Client: The target is a DUF4936 family protein from Pseudomonadota: MSDHLYVYFKVPDDRAAEALPHWHRWMETVAEATGVGGTLMRRPETRAGLQTWMECYADVPPAFDAALDGLWRQSGLTQWISGERMSERFVDLDVL

The starting design is a 67-residue minibinder: MLTEEEIDRFYILIMIYRNYLNRLYKKSKGKVSKEEVKEAVVKAMKEKDPDIPDWAIEEFKKEVEND

Where does it sit?

Consultant: Its first helix lies across the target's strands, covering Tyr6, Tyr8, Met54 and Phe90. On one side the target presents basic Lys10, Arg43 and Arg47, and on the other a tail running from Asp92 to Leu96. All structures and outcomes here are computed predictions, untested by experiment.

Client: What is the expected binding outcome of the first trial, L24F/A44G?

Consultant: Probably diminished binding. Binder Leu24 rests against the target's Asp92, Leu93 and Leu96, whereas phenylalanine meets Leu93 and Val95. Binder Gly44 gives up alanine's faint touch on target Leu93. The ring may fit poorly, or glycine may loosen the second helix. The starting design remains the incumbent.

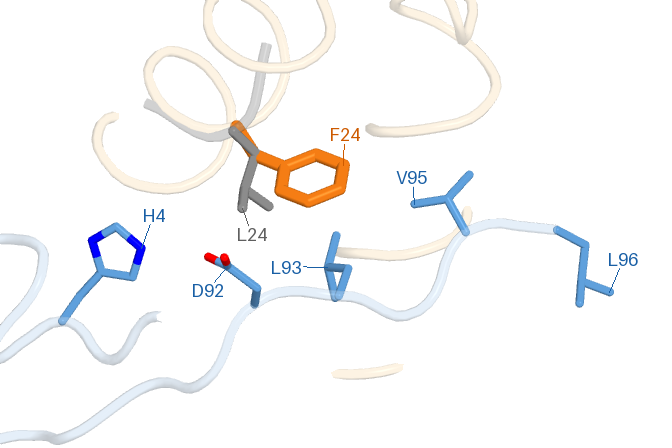
L24F, with the old side chain in gray, the new in orange, and target His4, Asp92, Leu93, Val95 and Leu96 in blue. Dashes in these pictures mark polar contacts in a single prediction; a bond that most other predictions lack is treated as absent in the text.

Client: Good or bad for binding: A44L?

Consultant: Good, by prediction. Alanine hardly reaches target Leu93, while leucine packs against both it and Phe90. The longer side chain plausibly fills space beside this hydrophobic patch. A44L joins the incumbent.

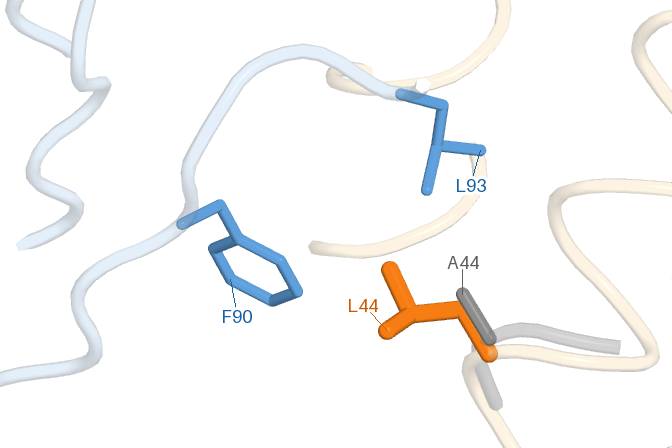
A44L beside target Phe90 and Leu93.

Client: What is the expected affinity change for the V42A variant?

Consultant: A predicted decrease. Neither side chain at this second-helix position keeps contact with the target, so the contacts don't explain it. Valine may support the binder's own fold.

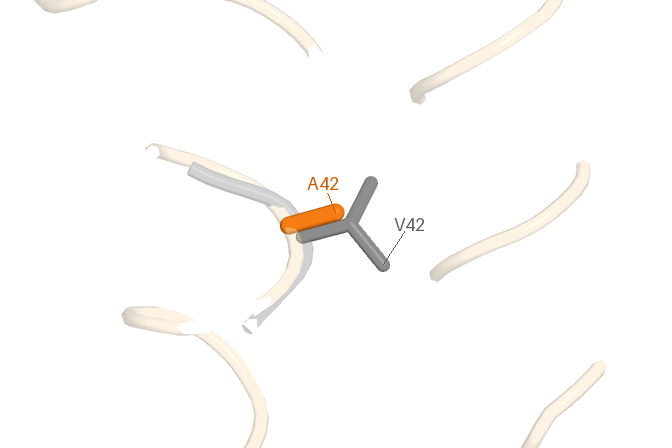
V42A, with no target residue near enough to draw.

Client: What is the expected binding outcome of Y20F/K48R?

Consultant: Probably unchanged binding, so the incumbent stays. Without its hydroxyl, binder residue 20 trades a hydrogen bond to the backbone of target Val91 for packing there, and still lies against His4, Tyr6, Phe90 and Leu93. Binder Arg48 reproduces lysine's contacts with the target: a salt bridge to Glu88, a hydrogen bond to the Arg89 backbone and packing against Phe90.

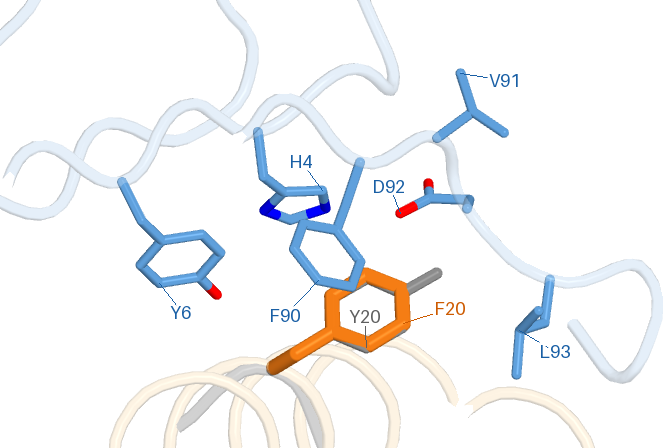
Y20F among target His4, Tyr6, Phe90, Val91 and Leu93.

Client: Good or bad for binding: N19H?

Consultant: Bad, by a large predicted margin. Binder Asn19 lies against target Tyr6 and hydrogen-bonds to it. Histidine does both and also reaches target Met41 and Cys56, but binder Leu24 loses target Asp92, and binder Leu44 loses target Leu93. The ring may be too bulky, nudging the helix out of place.

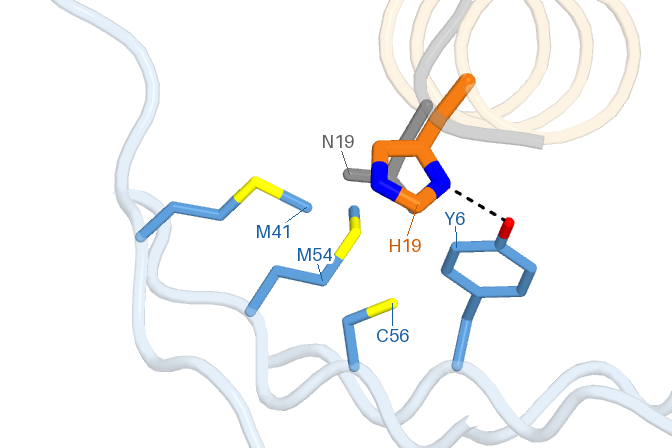
N19H with target Tyr6, Met41, Met54 and Cys56.

Client: What is the expected affinity change for L24Q/K48R?

Consultant: A predicted increase, and both mutations enter the incumbent. Like leucine, binder Gln24 packs against target Leu93 and Leu96, but it adds hydrogen bonds to His4, Asp92 and the Leu93 backbone. Binder Arg48 keeps lysine's contacts, and binder Ala40 replaces Leu44 against target Leu93. Satisfying those polar groups looks the likelier cause, though this trial cannot separate the mutations.

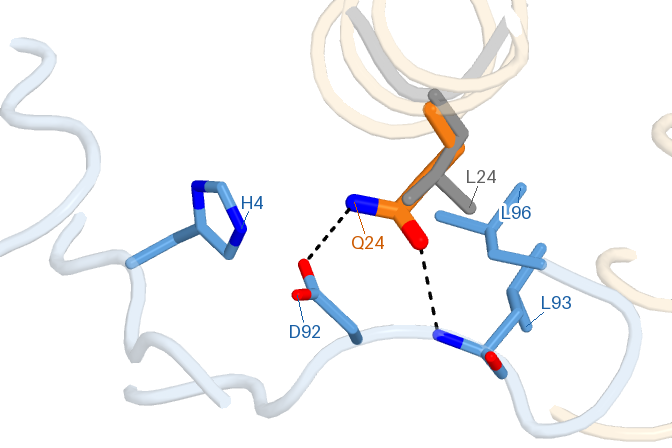
L24Q with target His4, Asp92, Leu93 and Leu96.

Client: What is the expected binding outcome of N19H/I57V?

Consultant: Probably diminished binding. Histidine again adds target Met41 and Cys56 to its Tyr6 contact, while binder Tyr20 loses a hydrogen bond to the backbone of target Leu93. Binder position 57, in the third helix, has no lasting target contact either way. Histidine's earlier result makes it the main suspect.

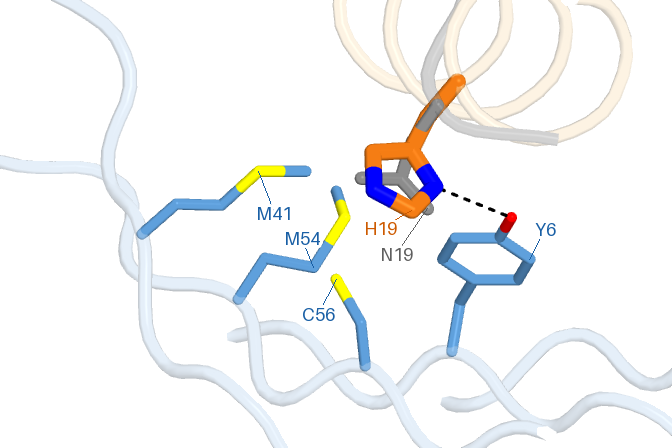
N19H, from N19H/I57V, near target Tyr6, Met41, Met54 and Cys56.

Client: Good or bad for binding: Y11L/E47K?

Consultant: Neither good nor bad, as modelled, and neither mutation is kept. Binder Tyr11 leans on target Arg43, and leucine covers both that and Arg47, although binder Asp8 loses its salt bridge to target Arg43. Binder position 47 makes no stable target contact with either charge. Small gains and losses may cancel.

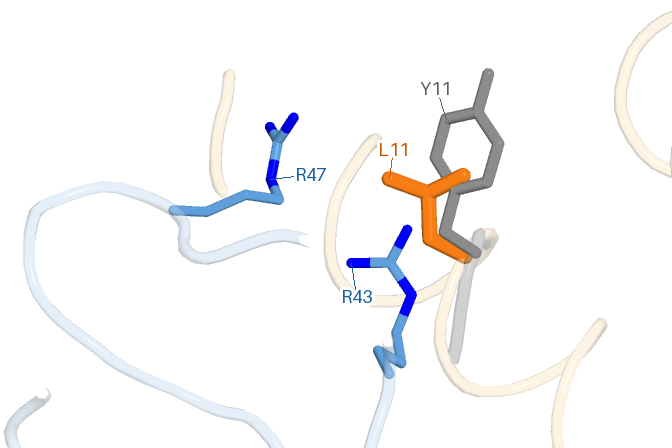
Y11L beside target Arg43 and Arg47.

Client: What is the expected affinity change for D8S/M15I?

Consultant: A large predicted decrease. Binder Asp8 forms salt bridges with target Lys10, Arg43 and Arg47, whereas serine only grazes Lys10. Binder Met15 lies against target Arg43 and Met54, and isoleucine retains only Arg43. Both the lost charge pairing and the shorter reach of a branched side chain could contribute.

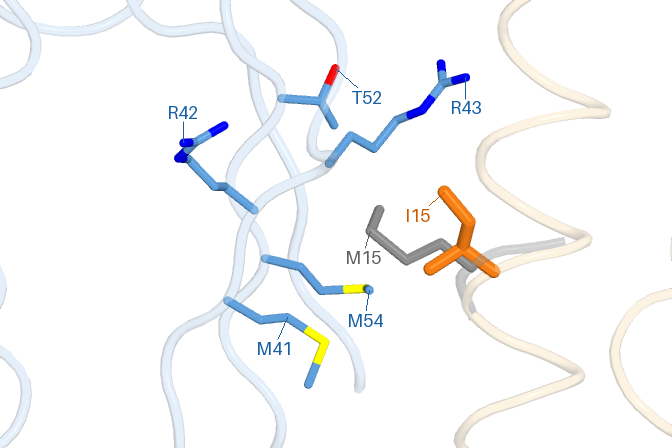
M15I with target Met41, Arg42, Arg43, Thr52 and Met54.

Client: What is the expected binding outcome of E4Q/Q24F?

Consultant: Probably greatly diminished binding. Binder Phe24 loses all of glutamine's hydrogen bonds and packs only against target Leu93, while binder Lys27 stops packing against target Asp92 and Leu96. Binder residue 4 just brushes target Arg47 before and after. That points toward the ring, though the lost charge may also matter.

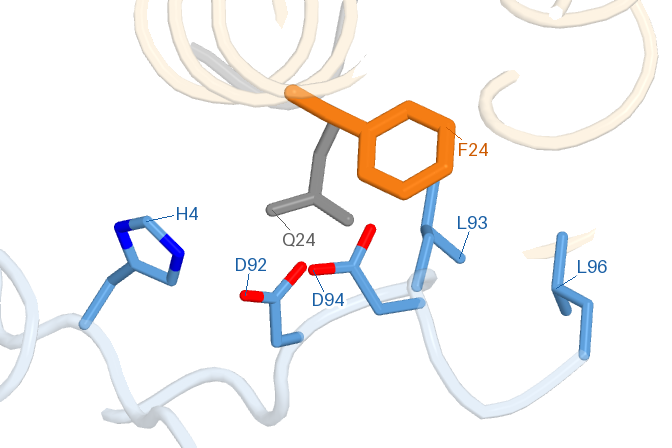
Q24F with target His4, Asp92, Leu93, Asp94 and Leu96.

Client: Good or bad for binding: N19H alone, on the present incumbent?

Consultant: Bad, the prediction says. Histidine keeps target Tyr6 and gains Met41 and Cys56, but binder Tyr20 loses its bond to the backbone of target Leu93, and binder Tyr11 leaves target Arg43. Extra contact at one position apparently comes at the expense of fit elsewhere along the helix.

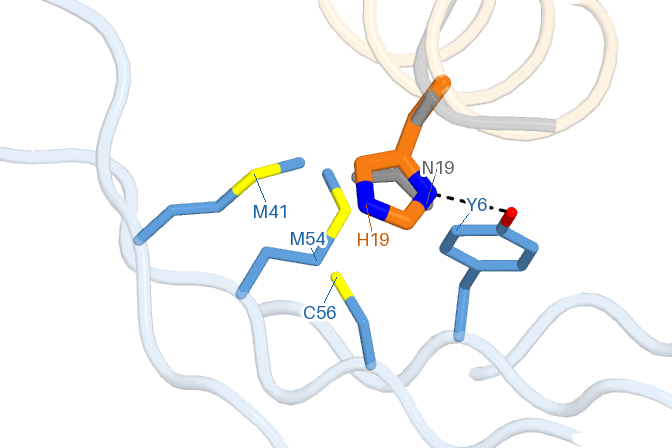
N19H facing target Tyr6, Met41, Met54 and Cys56.

Client: What is the expected affinity change for E4K/S28D?

Consultant: A predicted decrease. Binder Lys4 skims target Arg47 as glutamate does, but now with a like charge. Binder Asp28 loses serine's light touch on target Leu96, and neighbouring binder Lys27 loses its hydrogen bond to target Ser2 and salt bridge to Asp59. Either new charge could be unwelcome, with lysine near the basic patch and aspartate toward the acidic side.

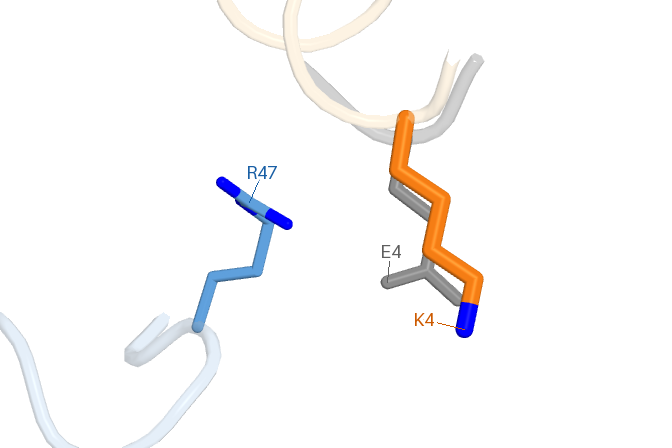
E4K beside target Arg47.

Client: What is the expected binding outcome of Y11G/N19H?

Consultant: Probably diminished binding. Glycine leaves only a trace of binder Tyr11's packing against target Arg43, and may destabilize the helix. Histidine again reaches target Met41 and Cys56, as binder Tyr20 loses its bond to target Leu93. Histidine alone is already unfavorable, so glycine's share is unclear.

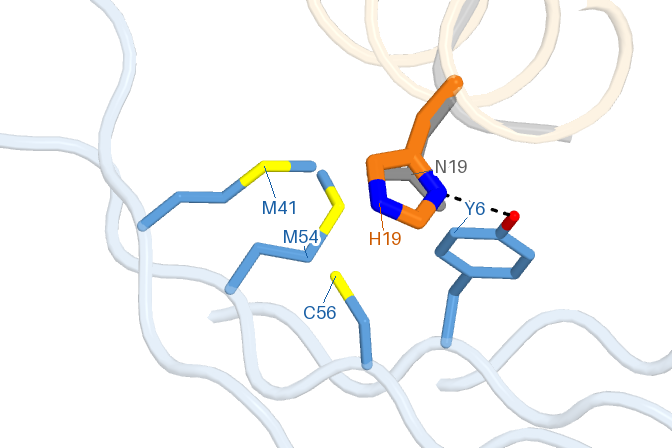
N19H, from Y11G/N19H, near target Tyr6, Met41, Met54 and Cys56.

Client: Good or bad for binding: R23V/E63A?

Consultant: Good, as computed, and both mutations join the incumbent. In the design they modify, binder Arg23 hydrogen-bonds to target Thr39 and rests on Ala58, while valine only grazes His4, Tyr6 and Ala58. Binder position 63 has no persistent target contact before or after. The contacts don't explain the gain, and neither mutation can take sole credit.

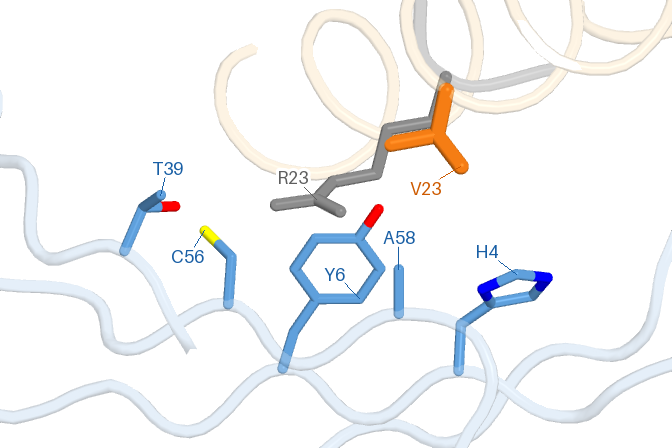
R23V with target His4, Tyr6, Thr39, Cys56 and Ala58.

Client: What is the expected affinity change for Y11L alone?

Consultant: None to speak of is predicted, so the incumbent keeps Tyr11. Leucine preserves the packing against target Arg43 and adds Arg47. Either side chain seems adequate for lying along an arginine.

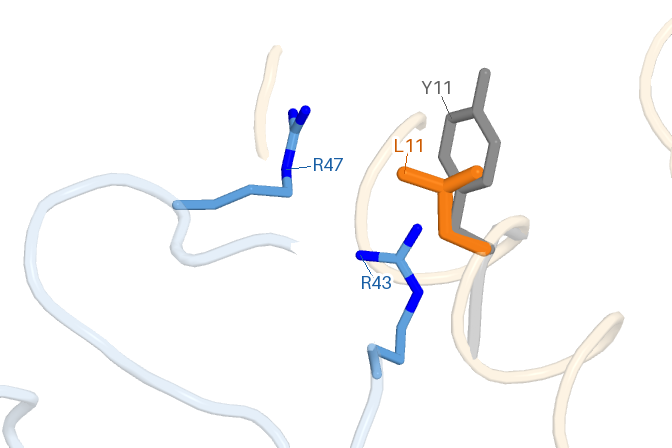
Y11L against target Arg43 and Arg47.

Client: What is the expected binding outcome of Q24L?

Consultant: Probably greatly diminished binding. Leucine still packs against target Asp92, Leu93 and Leu96, but cannot hydrogen-bond to His4, Asp92 or the Leu93 backbone. This reversal isolates binder Gln24 and suggests that its value lies in the amide, since a nonpolar side chain of similar size cannot replace it.

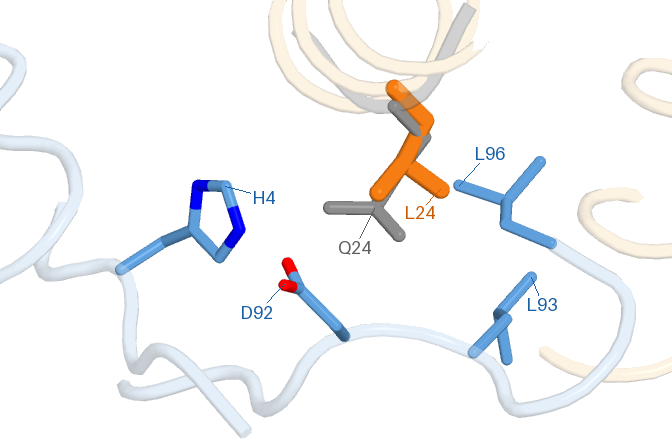
Q24L with target His4, Asp92, Leu93 and Leu96.

Client: Which design is best overall?

Consultant: The one carrying R23V/L24Q/A44L/K48R/E63A, which has a confidently modelled interface and is predicted to bind far better than the start: MLTEEEIDRFYILIMIYRNYLNVQYKKSKGKVSKEEVKEAVVKLMKERDPDIPDWAIEEFKKAVEND

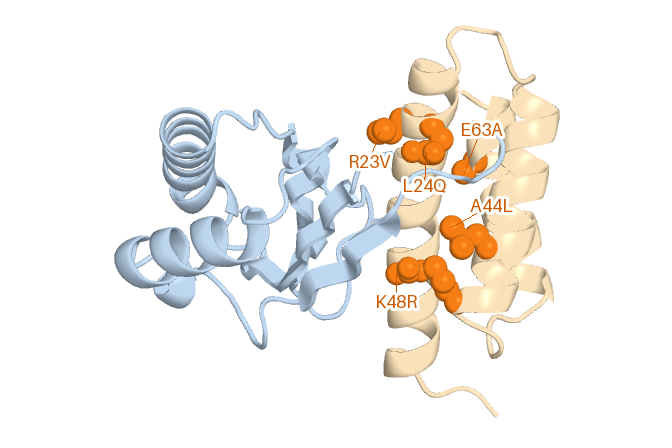
The whole final complex, with the target pale blue, the binder pale orange and the side chains that differ from the start as orange spheres.

Client: What does this target want from a binder?

Consultant: The predictions favor a helix with a hydrophobic middle and polar anchors on either side. The binder's Ile12, Met15, Ile16, Tyr17 and Tyr20 cover the target's Tyr6, Tyr8, Met54 and Phe90. On one side, acidic binder Asp8 meets the target's Lys10, Arg43 and Arg47. On the other, binder Gln24, the best-supported choice, both packs and hydrogen-bonds at the target's tail, while binder Lys27 pairs with target Asp59 and Asp92.

In the binder's second helix, they favor leucine at 44 against target Phe90 and valine over alanine at 42, with a positive side chain at 48 facing target Glu88. The binder appears to tolerate leucine at 11 and phenylalanine at 20.

They disfavor histidine in place of the binder's compact Asn19, and leucine at 24. Both variants with phenylalanine at 24 also fare worse, as do D8S/M15I and E4K/S28D, though those verdicts belong to pairs of mutations. Overall, the predictions favor matching the target's local size and polarity over simply touching more of it.